# A nanobody against a PaREP1 family protein

The target is a PaREP1 family protein from Sulfolobaceae.

Target sequence: METLNESKKEFYTYFISTSKFYYDLSNTVNSPIVVCEMLYEAINAGIKLLSYYFSLQDKPRTEVVKELSSILGDWVEYYWNLGLTLHYDCYLSGNVDEDDIPLYENQVKDFISRVEEVVFG

Starting nanobody, numbered sequentially along its chain: EVQLVESGGGLVQPGRSLTLSCAASGFSSGIYEMGWYRQAPGKQRELVAAIEGGRINPADSVKGRFTISRDNAKNSIYLQMNSLRPEDTALYYCAAFEPGPFRVRAYWGQGTQVTVSS

Predicted starting complex, target first:
């Protein structure tokens, strides 16, 4: 029992550290488009962690987001939709206002904080 | 149609206080997040404090000095700035995020100038 709990902690720590790594990396890049993709990856890692934490990892992502939102609140869907904006509108389409980058960074920081509270308390 | 209107900026001496106000209107859906950002000459726009789904997130540089609050009935936020320092001199912007299917939209106000000088 103790060993199982420790293995779960290490597994969850890997994903939150991955989310934080992409967030930190976004602060070191000068390209707004690359910042957007790094922030999207930070969100993606956090959603993946939540999916494992709630045993939803085998479901399609859209279903995972809906179920997580039902459990945790609308912030899950909100931040997932932010990720879609970062990936499809900003990164893939190049449609970014550089003045929005600080807003995106603050949002992803809040998301990571919420995921951390859910999983680690 | 969407409007964020800041007010309350001005010239003040170090150590004094100011309260900034921002009123939001014209949003077709609820506003998820609102916050204050600032931009000093030659610097990038940076977070001051935000309310994100009811959570308050102040920047480290203003913790304990600045307090953000929200009046949901008026769709407004406020920034109480105490113990002002010359390095707080900046153009202060109100920002809001409107959620939507598959995207989130960011909106900015025009900014209100805060100058802290002897």
């Amino acid at each position: 029992m103790e060993t199982l709990n420790e293995s779960k902690k290490e597994f969850y720590t890997y994903f939150i550290s991955t989310s934080k790594f992409y967030y930190d990396l976004s602060n070191t890049v000068n390209s707004p488009i690359v910042v957007c993709e790094m922030l999207y990856e930070a969100i993606n890692a956090g959603i993946k962690l939540l999916s494992y934490y709630f045993s939803l990892q085998d479901k399609p992502r859209t279903e995972v987001v809906k179920e997580l939102s039902s459990i945790l609140g609308d912030w899950v869907e909100y931040y997932w939709n932010l990720g879609l904006t970062l990936h499809y509108d900003c990164y893939l389409s190049g449609n970014v206002d550089e003045d929005d980058i600080p807003l995106y960074e603050n949002q992803v920081k809040d998301f990571i904080s919420r995921v951390e509270e859910v999983v680690f308390g | 149609e969407v409007q964020l209107v800041e007010s309350g900026g001005g010239l003040v001496q170090p150590g004094r206080s100011l309260t900034l106000s921002c009123a939001a209107s014209g949003f077709s859906s609820g506003i998820y997040e609102m916050g204050w950002y600032r931009q000093a000459p030659g610097k990038q726009r940076e977070l001051v404090a935000a309310i994100e789904g009811g959570r308050i997130n102040p920047a480290d540089s203003v913790k304990g000095r600045f307090t953000i609050s929200r009046d949901n009935a008026k769709n407004s936020i406020y920034l109480q700035m105490n113990s002002l320092r010359p390095e707080d001199t900046a153009l202060y912007y109100c920002a809001a995020f409107e959620p939507g299917p598959f995207r989130v939209r960011a909106y900015w106000g025009q900014g209100t100038q805060v100058t802290v000088s002897s």

Every structure here is modelled, and every verdict on binding is a prediction from those models, not a measurement.

## The CDR loops and the target's helices

Binder Glu33 hydrogen-bonds to target Tyr79, Arg55 forms salt bridges with target Asp110 and Glu117, and Phe102 grazes target Asn81 and Thr85. Would E33W+R55H+F102V make a stronger or weaker binder?

Much weaker, by prediction, so the starting design remains the template for the next swap. No reliable pose emerges. Losing arginine's salt bridges may contribute, but the three swaps share the result.

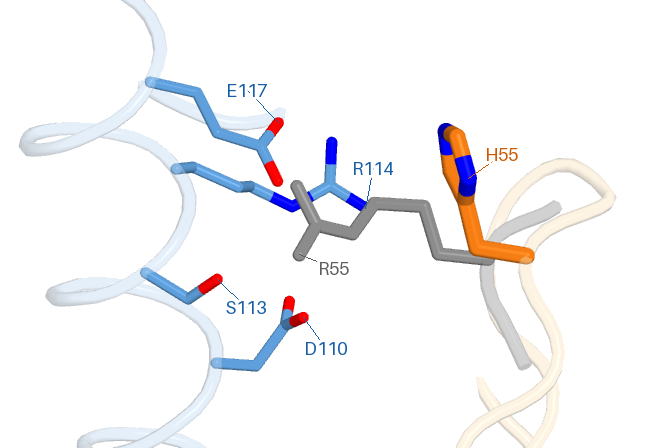
R55H is overlaid on the earlier pose near target Asp110, Ser113, Arg114 and Glu117, with the old side chain gray, the new one orange and target residues blue. Throughout, dashed lines are the polar contacts of just the one model drawn; some don't hold up in repeat predictions, and the text doesn't count them.

In CDR3, binder Pro99 rests against target Tyr78. How does P99L affect recognition?

Predicted recognition suffers badly, and the binder cannot be placed with confidence. Leucine is also nonpolar, so the missing ingredient may be proline's ring, which restricts the loop's backbone.

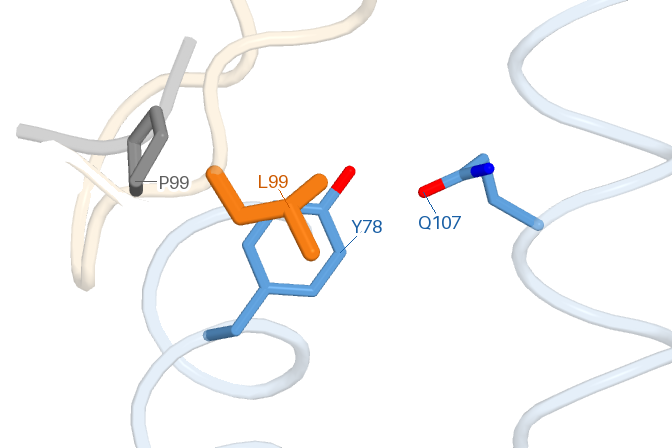
P99L is overlaid on the earlier pose beside target Tyr78 and Gln107.

Binder Ala95, at the base of CDR3, touches target Leu103. Would A95S raise or lower binding?

Lower it, the prediction says. The new contacts are uncertain, but a hydroxyl is probably a poorer neighbour for leucine than a plain methyl group.

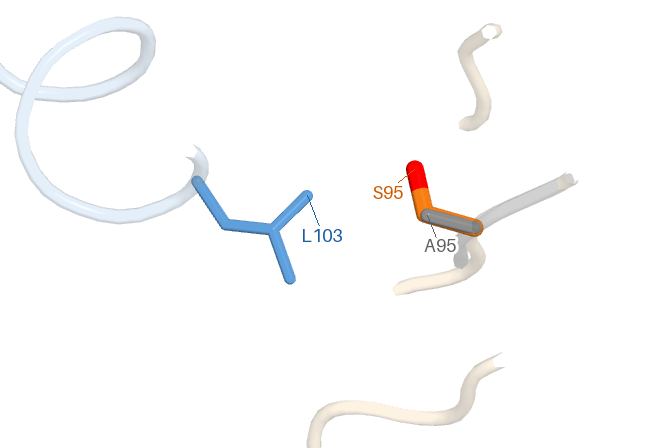
A95S is overlaid on the earlier pose beside target Leu103.

Binder Val104 nestles among target Tyr78, Asn81 and Leu82, with a backbone hydrogen bond to Thr85. Would you agree that V104M betters the template?

No, it is predicted to bind worse. No dependable pose results, though long, flexible methionine plausibly fits this spot less neatly than compact valine.

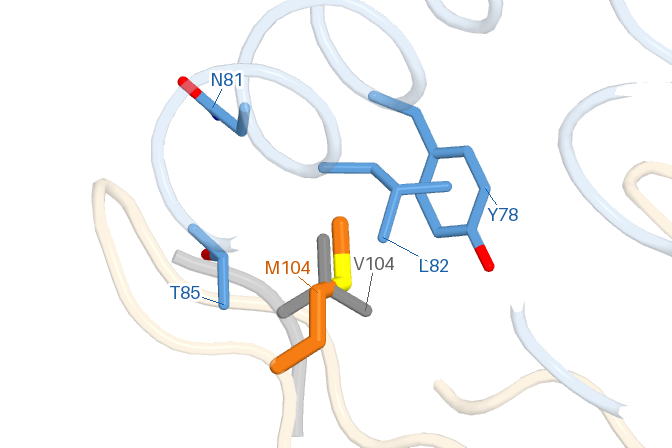
V104M is shown with target Tyr78, Asn81, Leu82 and Thr85.

Binder Glu52 hydrogen-bonds to target Asn106, has a backbone hydrogen bond with Arg114 and presses against the like-charged Asp110. Binder Phe102 only brushes target Asn81 and Thr85, as binder Ala106 does target Asp100 and Leu103. Does E52D+F102G+A106P strengthen the hold?

Yes, predicted binding strengthens, and this becomes the template. Asp52 forms a salt bridge with target Arg114, though it remains near Asp110. Gly102 makes a backbone hydrogen bond to target Asn81, and Pro106 lies against target Asp100 and Tyr104. Better charge pairing or a closer-fitting CDR3 could explain the gain, but the round isolates neither.

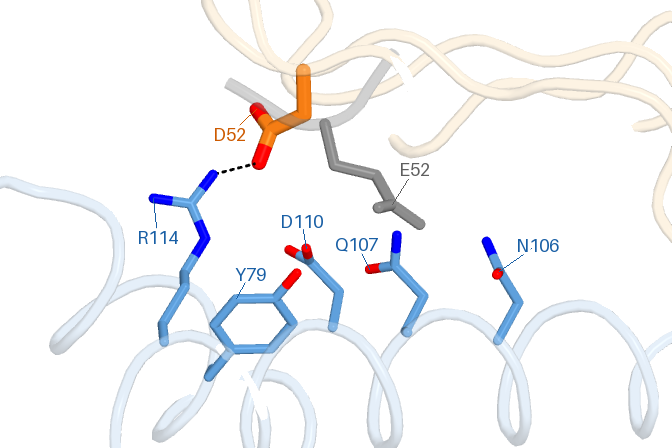
E52D is shown with target Asn106, Asp110 and Arg114.

## CDR1, CDR2 and the charged patch

Binder Tyr32 leans on target Trp75 and Tyr78, while binder Asp52 pairs with target Arg114, and binder Arg55 with target Asp110 and Glu117. Would you call Y32I+D52K+R55K stronger or weaker?

Far weaker in the prediction, with no trustworthy pose. Placing a positive charge beside target Arg114 is one suspect, but the lost aromatic ring and arginine could matter too.

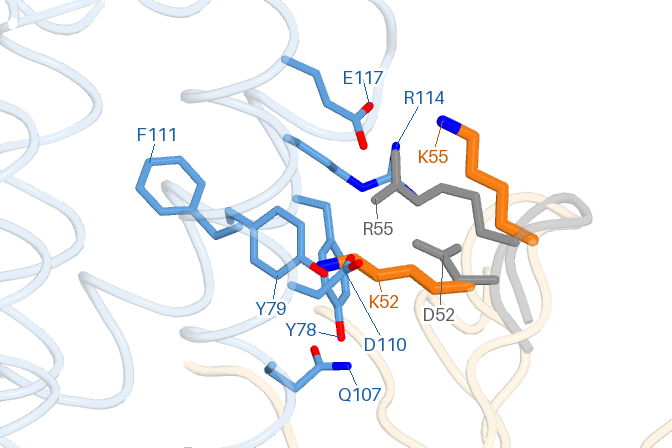
D52K and R55K are overlaid on the earlier pose near target Asp110, Arg114 and Glu117.

What happens to recognition when R55W alone replaces the binder arginine that bridges target Asp110 and Glu117?

Recognition is predicted to suffer. Trp55 lies against target Ser113 and Arg114, but both salt bridges are gone. That packing, even with a hydrogen bond gained between binder Asn57 and target Asn106, apparently cannot replace them.

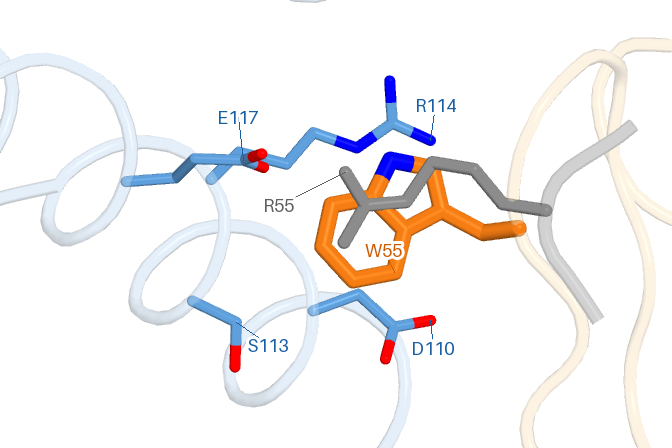
R55W is shown with target Asp110, Ser113, Arg114 and Glu117.

In this template, binder Glu33 hydrogen-bonds to target Asn106 and Gln107. Should E33M raise or lower binding?

It is expected to lower it sharply, and the pose is unresolved. Methionine has similar reach but is a poor hydrogen-bond acceptor, which suggests that these target amides need a polar partner.

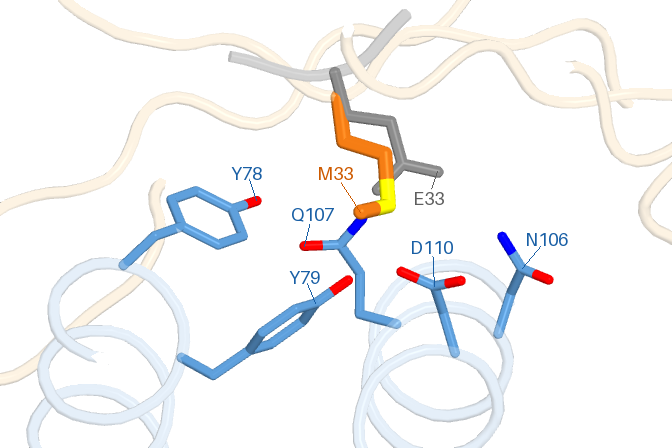
E33M is overlaid on the earlier pose near target Tyr79, Asn106 and Gln107.

## CDR3 beside target Tyr78 and Leu82

V104L adds one carbon to the binder side chain lodged against target Tyr78, Asn81 and Leu82. Is it fair to claim this makes a better binder?

No, computed binding is far worse, and no convincing pose appears. Leucine branches farther from the backbone than valine. Together with the methionine result, this suggests that shape matters here as well as greasiness.

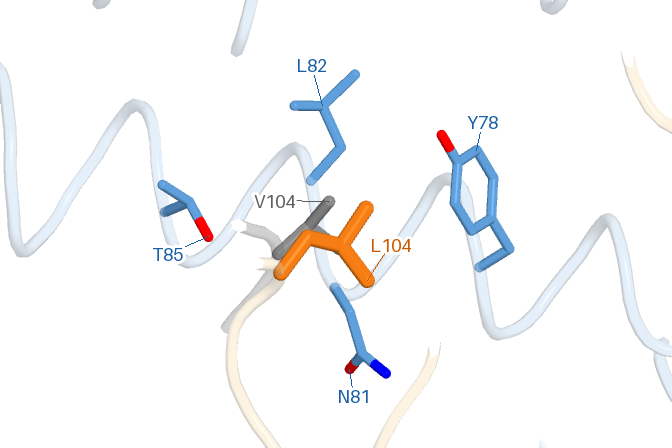
V104L is shown with target Tyr78, Asn81, Leu82 and Thr85.

Does V104N, which puts an amide in valine's place among those same target residues, tighten the grip?

No, predicted binding weakens. Asn104 hydrogen-bonds to the backbone of target Tyr78 but no longer contacts Leu82. Binder Pro99, Gly102 and Trp108 also lose contacts. The new bond probably fails to repay the disturbed packing.

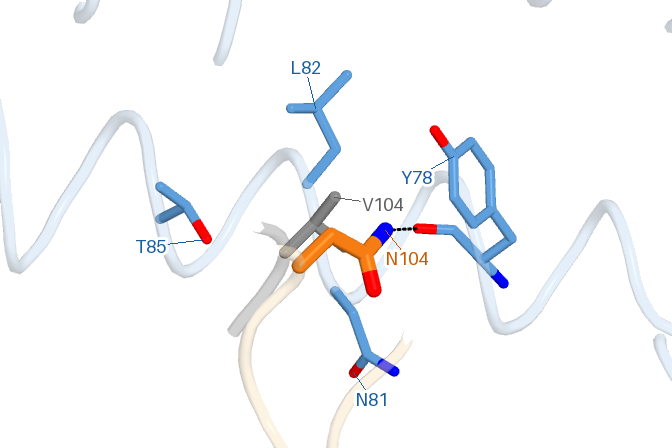
V104N is shown with target Tyr78, Asn81, Leu82 and Thr85.

## Along CDR2

Binder Asn57 only skims target Asn106. If N57L is made, is the result stronger or weaker?

Much weaker, according to the model, which finds no settled pose. So slight an original contact does not explain so large a loss.

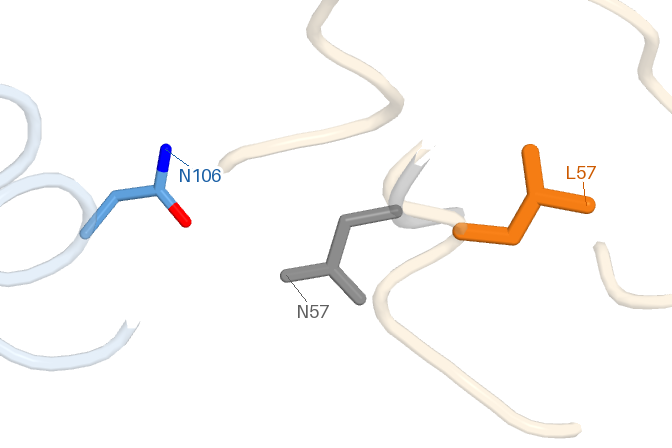
N57L is overlaid on the earlier pose beside target Asn106.

Binder Gly54 makes no lasting contact with the target. What does G54S do to recognition?

Predicted recognition improves, and Ser54 joins the template. Serine has no steady target partner either, so contacts do not explain the gain. It may help by limiting the loop's flexibility.

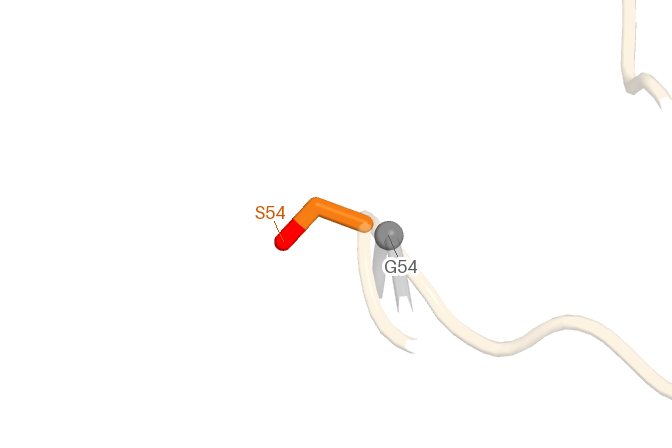
G54S is shown with no target residue close enough to draw.

Binder Asn57 now hydrogen-bonds to target Asp110. Relative to the new template, would N57G raise or lower binding?

Lower it, by prediction. Gly57 makes no steady contact, and packing is lost between binder Ala95 and target Leu103, and between binder Trp108 and target Asp99. Since leucine also fares poorly here, a small polar side chain seems useful.

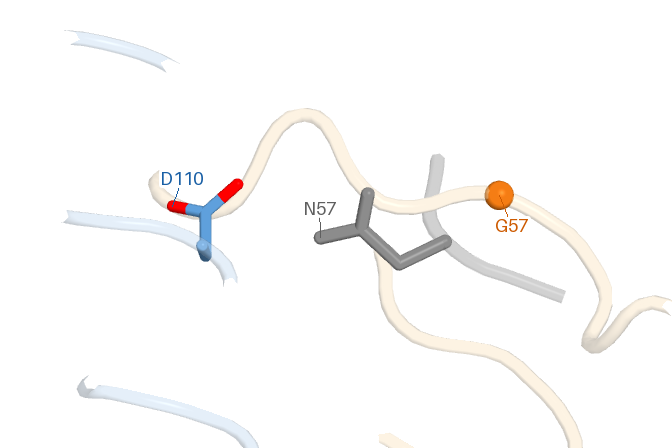
N57G is shown with target Asp110.

Binder Arg55 pairs with target Asp110 and Glu117 and hydrogen-bonds to Ser113. Do you agree that R55S would bind better?

The prediction disagrees: it binds worse. Ser55 merely grazes target Arg114. With both bulky tryptophan and small serine falling short, the likely requirement is a positive charge with long reach.

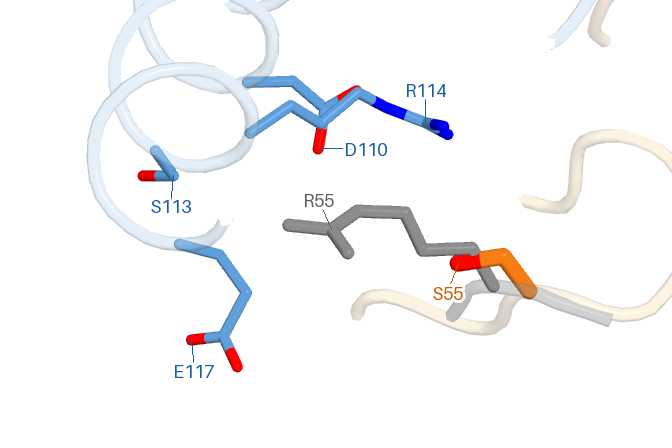
R55S is shown with target Asp110, Ser113, Arg114 and Glu117.

## CDR3 and the edges of the interface

Binder Gly100 makes a backbone hydrogen bond to target Asn81. Does G100L strengthen the hold?

No, predicted binding stays roughly level, and the template keeps glycine. Leu100 scarcely reaches target Asn81, binder Gly102 loses its bond to that residue, and binder Pro99 leaves target Tyr78. The contacts do not show why these losses cost so little.

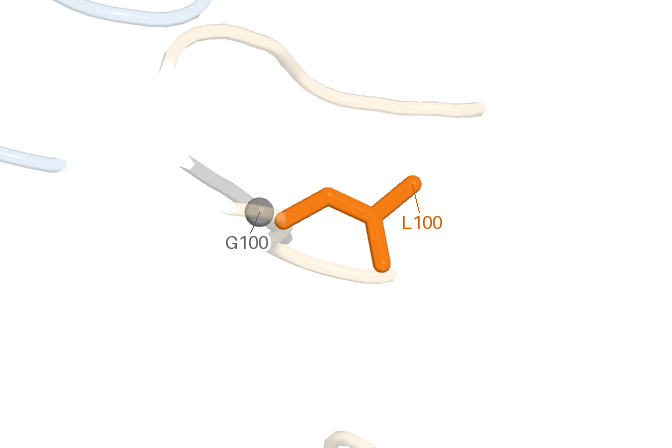
G100L is shown with no target residue close enough to draw.

Binder Phe97 sits against target Tyr78, Leu103, Tyr104 and Gln107. Would F97A give a stronger or weaker binder?

Far stronger, by prediction, and Ala97 enters the template. It only brushes target Tyr78 and Gln107, while binder Glu33 gains packing against Gln107. Binder Tyr37 and Gly102 lose hydrogen bonds, and Ala95 loses its packing, so contacts alone do not explain the gain. Perhaps the large ring crowds the interface, and removing it lets the surfaces settle.

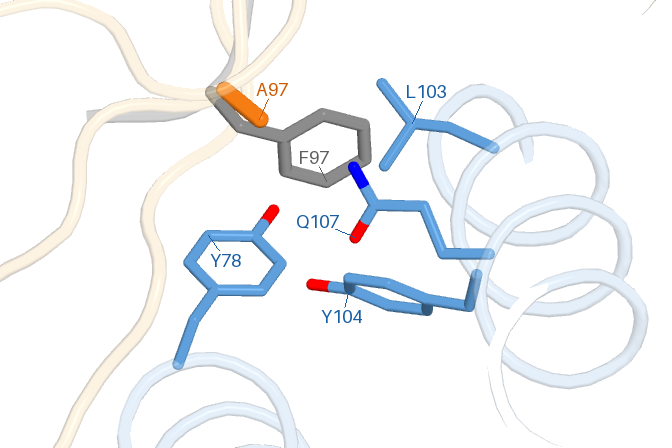
F97A is shown with target Tyr78, Leu103, Tyr104 and Gln107.

Binder Ile31, in CDR1, has no consistent target partner. How does I31S affect recognition?

Modelled recognition suffers greatly, with no credible pose. Target contacts offer no explanation; isoleucine may instead support the loop from within the nanobody.

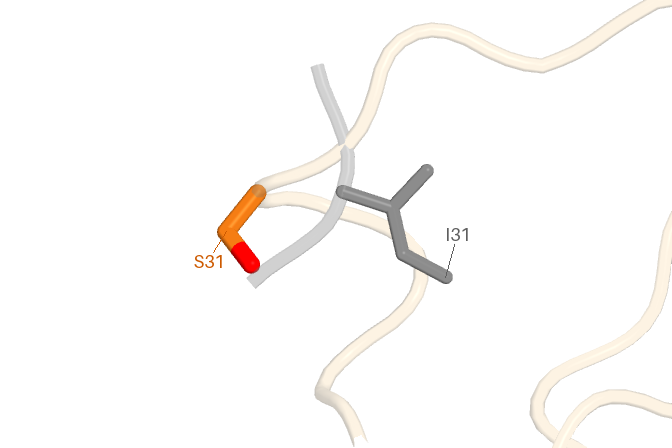
I31S is overlaid on the earlier pose, with no target residue close enough to draw.

Binder Arg103 forms a salt bridge with target Asp89. Would you expect R103N to raise or lower binding?

It lowers predicted binding steeply and leaves the pose uncertain. Shorter, uncharged asparagine cannot form that bridge, which probably anchors this side of CDR3.

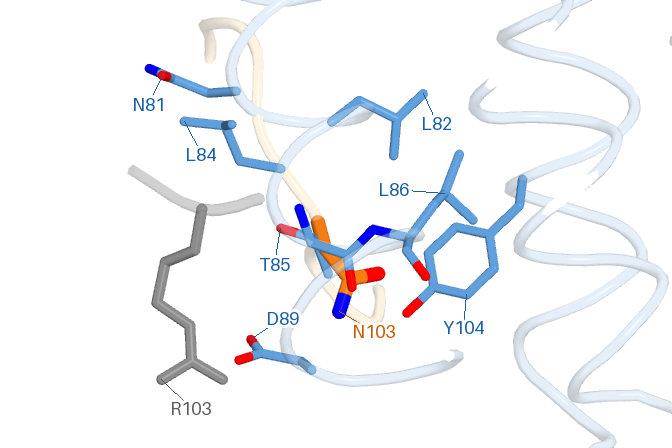
R103N is overlaid on the earlier pose near target Thr85, Leu86 and Asp89.

Binder Ile31 and Ile56 lack steady target contacts, while Gly100 bonds through its backbone to target Asn81. Would you agree that I31S+I56T+G100E improves on the template?

No, it is predicted to bind far worse, with no reliable placement. I31S alone already causes a large loss, so this round says little about the other two swaps.

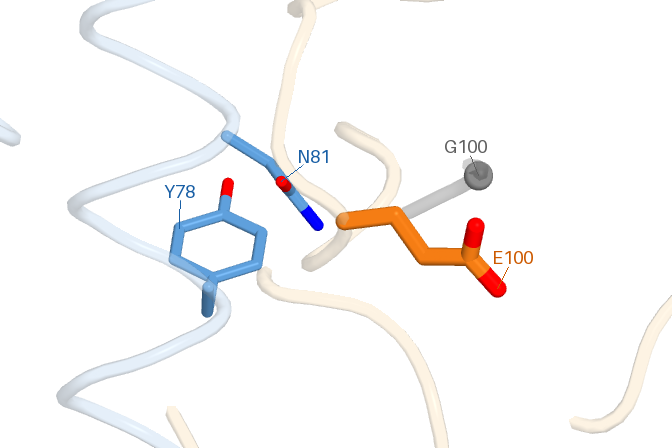
G100E is overlaid on the earlier pose near target Tyr78 and Asn81.

## The whole interface

The best design carries E52D+G54S+F97A+F102G+A106P. It is predicted to bind far better than the start, with a confidently modelled interface.

Final sequence: EVQLVESGGGLVQPGRSLTLSCAASGFSSGIYEMGWYRQAPGKQRELVAAIDGSRINPADSVKGRFTISRDNAKNSIYLQMNSLRPEDTALYYCAAAEPGPGRVRPYWGQGTQVTVSS

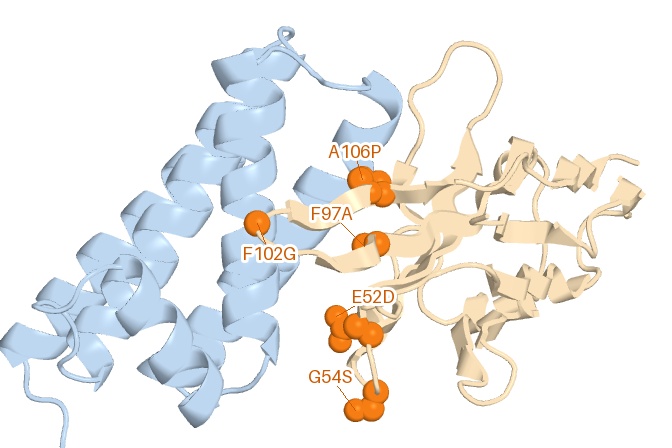
The final complex shows the target in pale blue, the binder in pale orange and side chains changed from the start as orange spheres.

The predictions favor a binder that matches the target's scattered charges: Arg55 for target Asp110 and Glu117, Arg103 for target Asp89, and Asp52 for target Arg114, though that last swap is never tested alone. They also favor polar side chains at binder positions 33 and 57. In the untested framework, Arg45 pairs with target Asp99, while Tyr37 and Trp108 cover target Leu103.

Around target Tyr78, the favored binder offers aromatic Tyr32, rigid Pro99 and compact, nonpolar Val104, with a small alanine at 97. It keeps Ser54, along with Gly102 and Pro106, whose separate contributions are unknown.

The predictions argue against removing the charge at binder positions 55 or 103, making 33 or 57 greasy, making 95 polar, or putting anything longer or more polar at 104. They also favor keeping Ile31, even though it makes no steady contact with the target.